# Editing a nanobody against a DUF86 protein

The starting design is a nanobody that sets all three CDR loops against a mostly helical face of its target, a DUF86 domain-containing protein from unclassified Elusimicrobiota. All structures and binding effects here come from computation, not measurement.

Target: MLDRERILAKSGELERYLKELDEVFPANIEEYKKIEKKRSCERILQLIIECLIDIAKLFVKNLRLGIPSGENDLLKKLSEAKVLSASSAAALQSMRGFRNILIHDYADVDDALVFKYVMENSGDFDKIRREFLEFLKNGK

Starting binder: QVQLVESGGGLVQAEGSLRLSCLVSGDTIDGKRIGWYRQAPGKQREFVARIWLSDFIRYADSVRGRFTISKDNSKKTLYLQMGSLQPEDTAVYYCRLDSLDSYWGQGTQVTVSS

Predicted complex (target, then binder):
Amino acid sequence: MLDRERILAKSGELERYLKELDEVFPANIEEYKKIEKKRSCERILQLIIECLIDIAKLFVKNLRLGIPSGENDLLKKLSEAKVLSASSAAALQSMRGFRNILIHDYADVDDALVFKYVMENSGDFDKIRREFLEFLKNGK
Amino acid sequence: QVQLVESGGGLVQAEGSLRLSCLVSGDTIDGKRIGWYRQAPGKQREFVARIWLSDFIRYADSVRGRFTISKDNSKKTLYLQMGSLQPEDTAVYYCRLDSLDSYWGQGTQVTVSS
Repeated sequence: MLDRERILAKSGELERYLKELDEVFPANIEEYKKIEKKRSCERILQLIIECLIDIAKLFVKNLRLGIPSGENDLLKKLSEAKVLSASSAAALQSMRGFRNILIHDYADVDDALVFKYVMENSGDFDKIRREFLEFLKNGK
Repeated sequence: QVQLVESGGGLVQAEGSLRLSCLVSGDTIDGKRIGWYRQAPGKQREFVARIWLSDFIRYADSVRGRFTISKDNSKKTLYLQMGSLQPEDTAVYYCRLDSLDSYWGQGTQVTVSS
């Protein structure tokens, strides 16, 4: 049985973070390089990705898909259970890698890499969010 | 190649309405940030409205409540419904698709007469 209230609450958190990202993320790399924009965007991106992973964990627990042996197994279980499409599960796996880069914050983090990531991958945040909500709508 | 083509501009009397369209070819608009900017004579280009993802919409304060942005992903078209138009809304209106290369349309003239 899905805990609809908890999943919807986490989805609401995700929506707030996405709105914040839209608010602060500039249209050009020169504005992004300003320290205030860079730090805000990196932090919000980390929160978005963590929130998506938290929702994924809630689905695995509520659907009783077993205890994952790691985060890779978590995403495999969700794809097999049709909570996420294969492409969305792969996208979320890639996001975990990106989050690890952000967490291990080193002096050489490439600003262009993060800016490019947001420009090219933000559609996947929305696609995964929609797939989670669609499963919940049809759900048990 | 990505191209943006605006249409729907023209001359309208104060308090009138216009609907602008921006057709995007060469790429999808689903999942991308796309919006409207405008430039009045002798002024810098300014933000008007944008839509991101499915439903994350922002407006400039000067147009909030009067303008409505929307899109149709399947038609690759962005819209701006402009109501309660005033002479200060006179400008060239540009469509912009946010990407690494950032794409702009050619602009469409909106002129609001008193």

Numbering is sequential along each chain. In the binder's CDR2, W52, L53 and F56 gather around target L18, while R50 and R58 pair with target D22 and E23. Binder R33 and R96 hydrogen-bond to the backbone of the target's F25–A27 loop, and CDR3 rests against target F115, K116 and M119.

1. The first step changes K to R at position 32 in CDR1, where the lysine has no steady target contact. Modelled in complex, the variant appears a far stronger binder and becomes the parent sequence. R32 hydrogen-bonds to the backbone of target M119 and lies against E120, while binder G31 gains a backbone hydrogen bond to target S122. The guanidinium probably anchors the loop as the amine cannot.

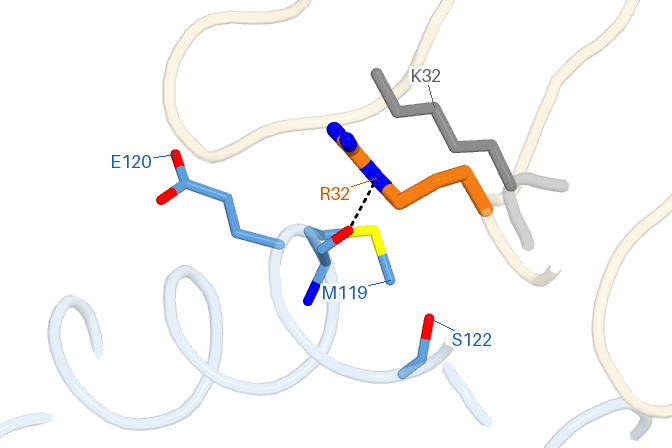
K to R at position 32 beside target M119, E120 and S122, with the old side chain gray, the new orange and target residues blue. Dashes in these pictures mark polar contacts in a single prediction; the description keeps to bonds found in a majority of the models.

2. This step combines D to E at position 30, S to R at 54, R to Y at 96 and S to L at 99. The old residues make polar contacts with target R130, D126, A27 and E120, respectively. The predicted call is far worse. No reliable pose emerges, so the cause stays open.

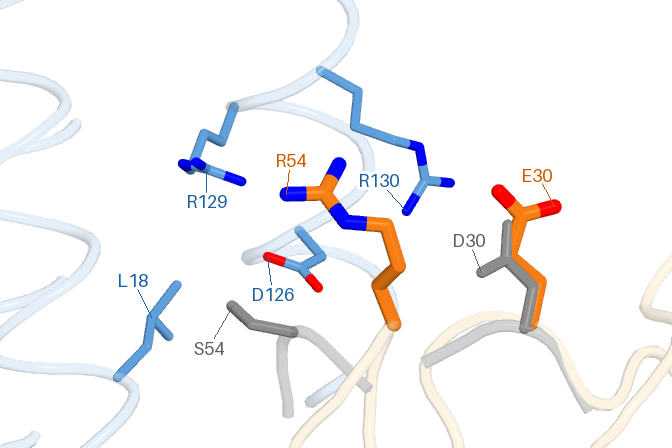
S to R at 54 and D to E at 30, laid onto the parent's pose near target D126 and R130.

3. S to M at position 54 replaces a serine hydrogen-bonded to target D126. Introducing it raises predicted affinity, and it joins the parent sequence. M54 lies against target E15, L18 and R129. Covering the leucine and the aliphatic stems of its charged neighbours probably outweighs the lost hydrogen bond.

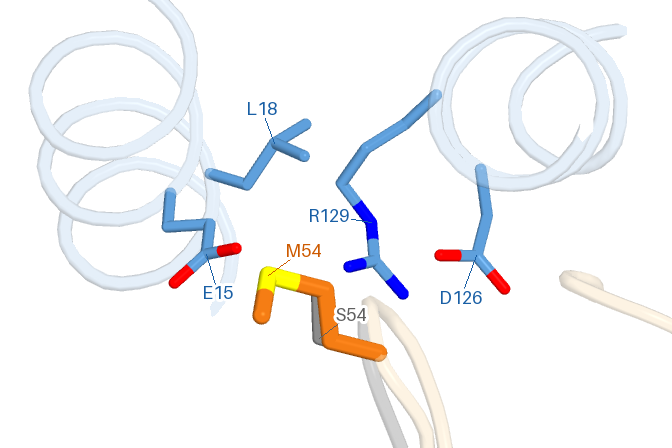
S to M at 54, with target E15, L18, D126 and R129.

4. Next come G to N at position 31, R to K at 32, R to F at 33 and S to L at 99. The old residues hydrogen-bond to target S122, M119, the F25–P26 backbone and E120, respectively. Binding is expected to fall sharply relative to the parent sequence. The variant has no dependable pose, and no single edit can be blamed.

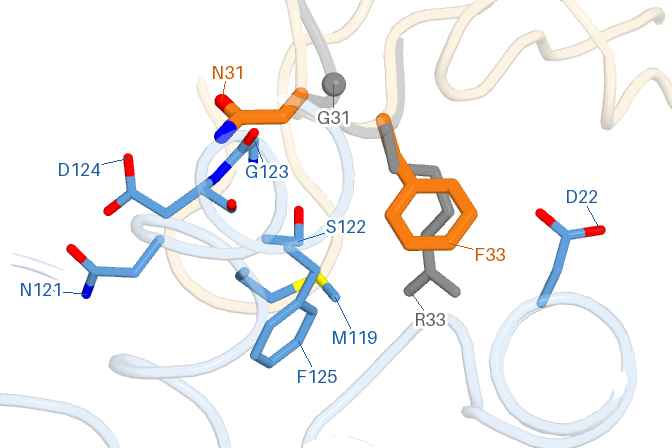
R to F at 33 and G to N at 31, laid onto the parent's pose near target D22, M119 and S122.

5. Now S to L at position 99 comes alone, replacing the CDR3 serine that hydrogen-bonds to target E120. The mutant's predicted binding is diminished. L99 only grazes target M119 and E120, apparently too little to repay the hydrogen bond in this version of the loop.

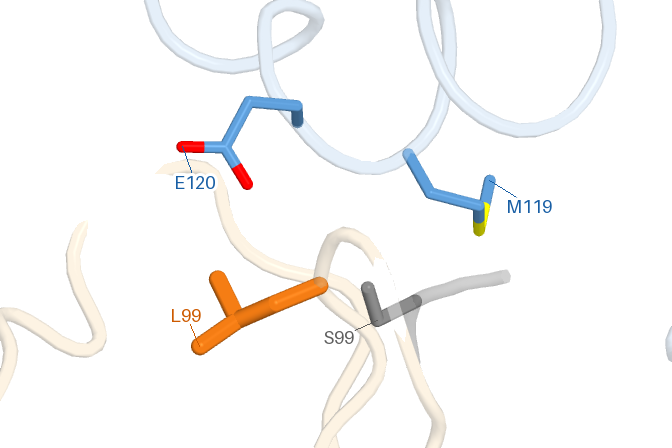
S to L at 99, with target M119 and E120.

6. R to Y at position 33 changes the arginine that hydrogen-bonds to the target's F25–P26 backbone and leans on M119. The modelled variant seems a much weaker binder. Its placement is uncertain, but tyrosine probably cannot reproduce arginine's hold on several backbone carbonyls.

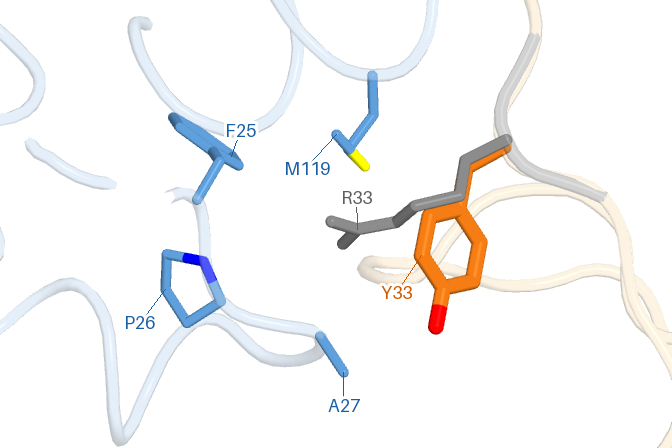
R to Y at 33, laid onto the parent's pose near target F25, P26 and M119.

7. Here R to F at position 33 accompanies R to E at 96, S to P at 99 and L to D at 100. The arginines hold the target's loop, the serine bonds to target E120, and the leucine touches target A112 and K116. The prediction comes out far worse. The binder shifts pose, putting F33 against target N100 and I101, and D100 against the target's R96 and R99, close to its like-charged E71. The original site has presumably lost too many anchors.

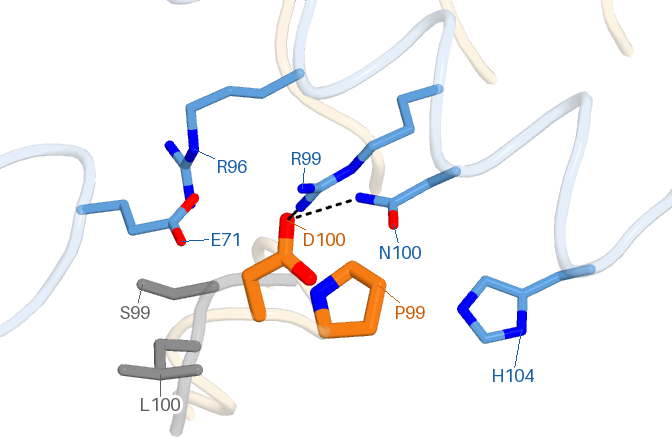
L to D at 100 and S to P at 99 near target E71, R96, R99 and N100, with the old binder laid onto the new pose.

8. The edits are D to Y at position 30, G to I at 31, R to L at 33 and L to Y at 53. The first three residues engage target R130, S122 and the F25–P26 backbone, while L53 meets target L18, L21 and D22. Together they greatly lower predicted affinity, leaving no convincing pose. Losing binder R33 may contribute, as step 6 suggests.

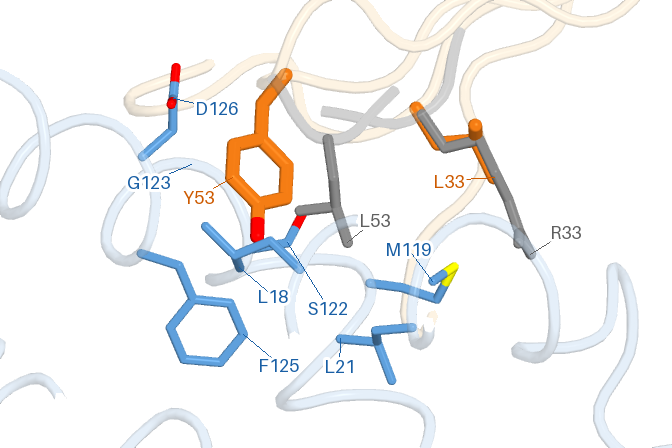
L to Y at 53 and R to L at 33, laid onto the parent's pose near target L18, L21 and M119.

9. M to Q at position 54 puts a polar side chain of similar size where methionine meets target E15, L18 and R129. Binding is expected to decrease relative to the parent sequence. Q54 keeps only the contact with target L18, suggesting that nonpolar character matters as well as length.

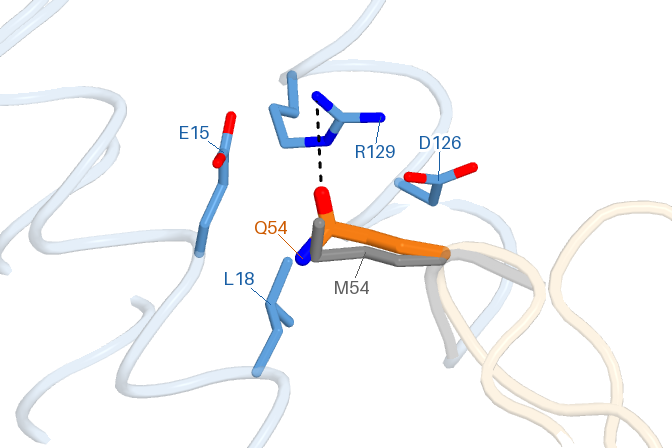
M to Q at 54, with target E15, L18 and R129.

10. M to G at position 54 removes the side chain from that same patch. Computed binding is greatly diminished. G54 merely brushes target D126, binder D30 loses its salt bridge to target R130, and binder G31 and W52 lose contacts with target S122. An uncovered patch and a looser loop could both contribute.

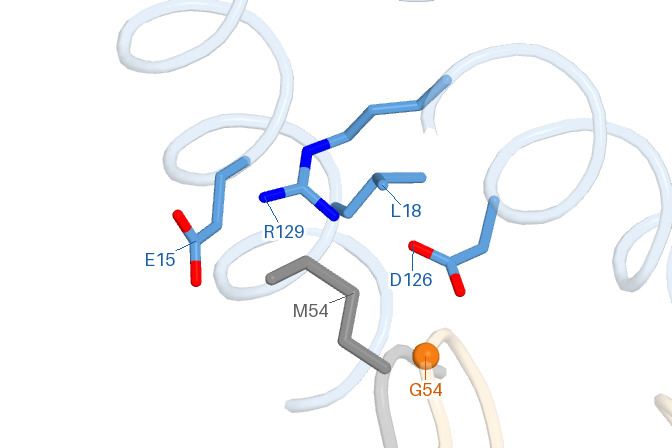
M to G at 54, with target E15, L18, D126 and R129.

11. L to Y at position 100 enlarges the residue resting on target A112 and K116. In the model it seems about as good a binder, so the parent sequence stands. Y100 keeps both contacts and adds a backbone hydrogen bond to target E120; this patch apparently accepts either side chain.

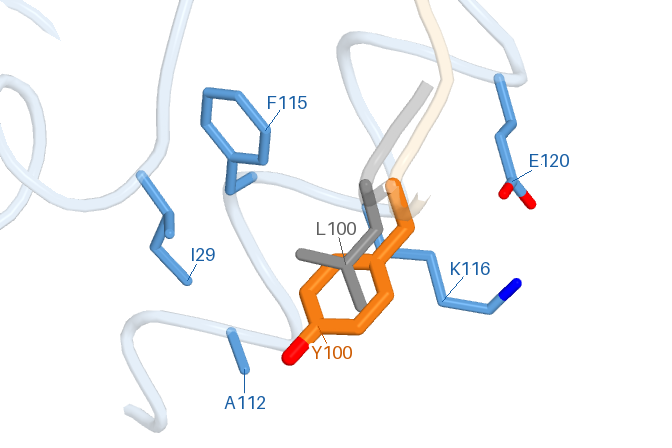
L to Y at 100, with target A112, K116 and E120.

12. This step makes R to S at position 50, W to Y at 52, S to G at 99 and L to F at 100. Binder R50 pairs with target D22, W52 bridges two target helices around L21 and M119, and the CDR3 pair touches target E120, A112 and K116. The computed verdict is far worse, with no trustworthy pose. Losing the salt bridge and the broad indole plausibly matters, though neither is isolated.

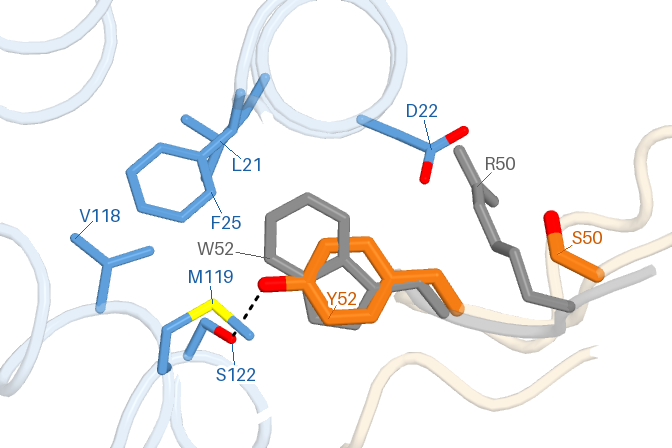
W to Y at 52 and R to S at 50, with target L21, D22, F25 and M119.

13. R to K at position 32 restores lysine where arginine contacts target M119 and E120. The reversion lowers predicted affinity. K32 finds no steady partner and binder G31 loses its bond to target S122, so positive charge alone seems insufficient.

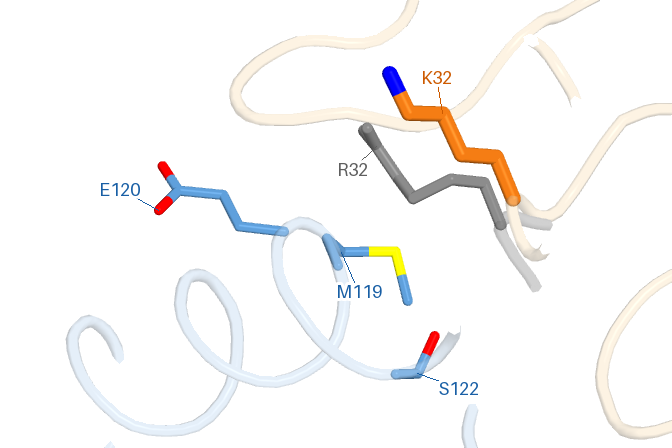
R to K at 32, with target M119, E120 and S122.

14. Next are F to L at position 56, S to L at 99, L to Y at 100 and D to P at 101. Binder F56 touches target K19 and D22, S99 bonds to target E120, L100 meets target A112 and K116, and D101 has no steady contact. Binding is expected to increase, and all four edits enter the parent sequence. L56 keeps the same partners, L99 settles on target E120, Y100 covers target I29, F115 and K116, and P101 makes no lasting contact. Since L99 alone is unfavourable and Y100 alone neutral, context seems to matter. Proline might shape CDR3, but its part cannot be separated from that of L56.

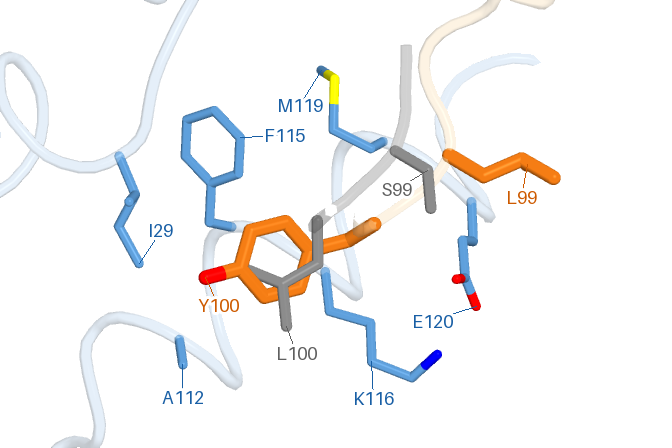
L to Y at 100 and S to L at 99, with target I29, F115, K116 and E120.

15. L to I at position 99 moves the branch point of the side chain touching target E120. Predicted binding is roughly preserved, and the parent sequence keeps leucine. I99 only skims target M119, so the leucine's contact probably contributes little.

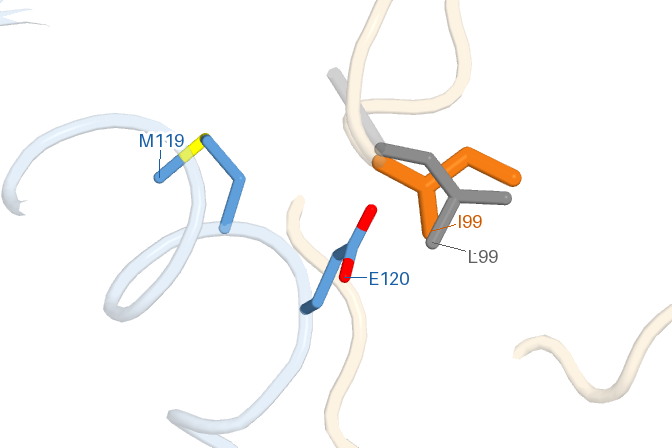
L to I at 99, with target M119 and E120.

16. This step brings D to Y at position 30, R to Y at 32, L to F at 53 and L to M at 56. Binder D30 grazes target R130, R32 bonds to the target's E120 backbone, and the leucines together cover target K19, L21, D22 and S122. The modelled variant looks a far weaker binder. Yet Y30 hydrogen-bonds to target D126 and R130, Y32 keeps the backbone bond, F53 reaches target L18 and D126, and M56 retains its partners. Some contacts go, including position 53's bond to target D22, but they do not readily explain so large a drop.

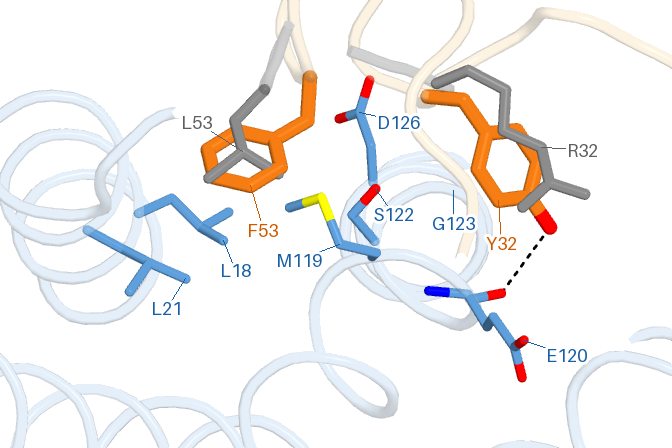
L to F at 53 and R to Y at 32, with target L18, L21, E120 and S122.

The best design comes from step 14 and is predicted to bind far better than the start. It carries the new residues R32, M54, L56, L99, Y100 and P101.

Final binder: QVQLVESGGGLVQAEGSLRLSCLVSGDTIDGRRIGWYRQAPGKQREFVARIWLMDLIRYADSVRGRFTISKDNSKKTLYLQMGSLQPEDTAVYYCRLDLYPSYWGQGTQVTVSS

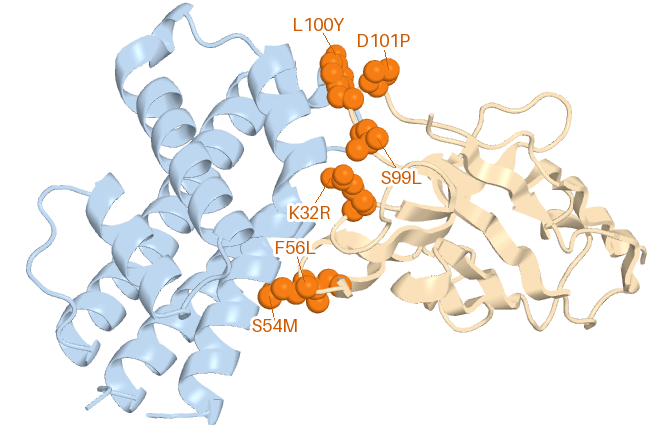
The final complex, with the target pale blue, the binder pale orange and side chains that differ from the start as orange spheres.

The predictions favour a binder that grips this target's backbone with arginines and covers its helices with nonpolar side chains. Single edits support arginine at binder positions 32 and 33, and methionine at 54, over target L18. Binder W52 and L53 form the core between the helices, R50 and R58 pair with target D22, and binder R96 holds the target's loop, although none is edited alone. Position 100 takes leucine or tyrosine, while leucine or isoleucine at 99 fares well alongside L56, Y100 and P101. The predictions argue against lysine at 32, tyrosine at 33, glutamine or glycine at 54, leucine at 99 by itself, and replacing several anchoring residues at once.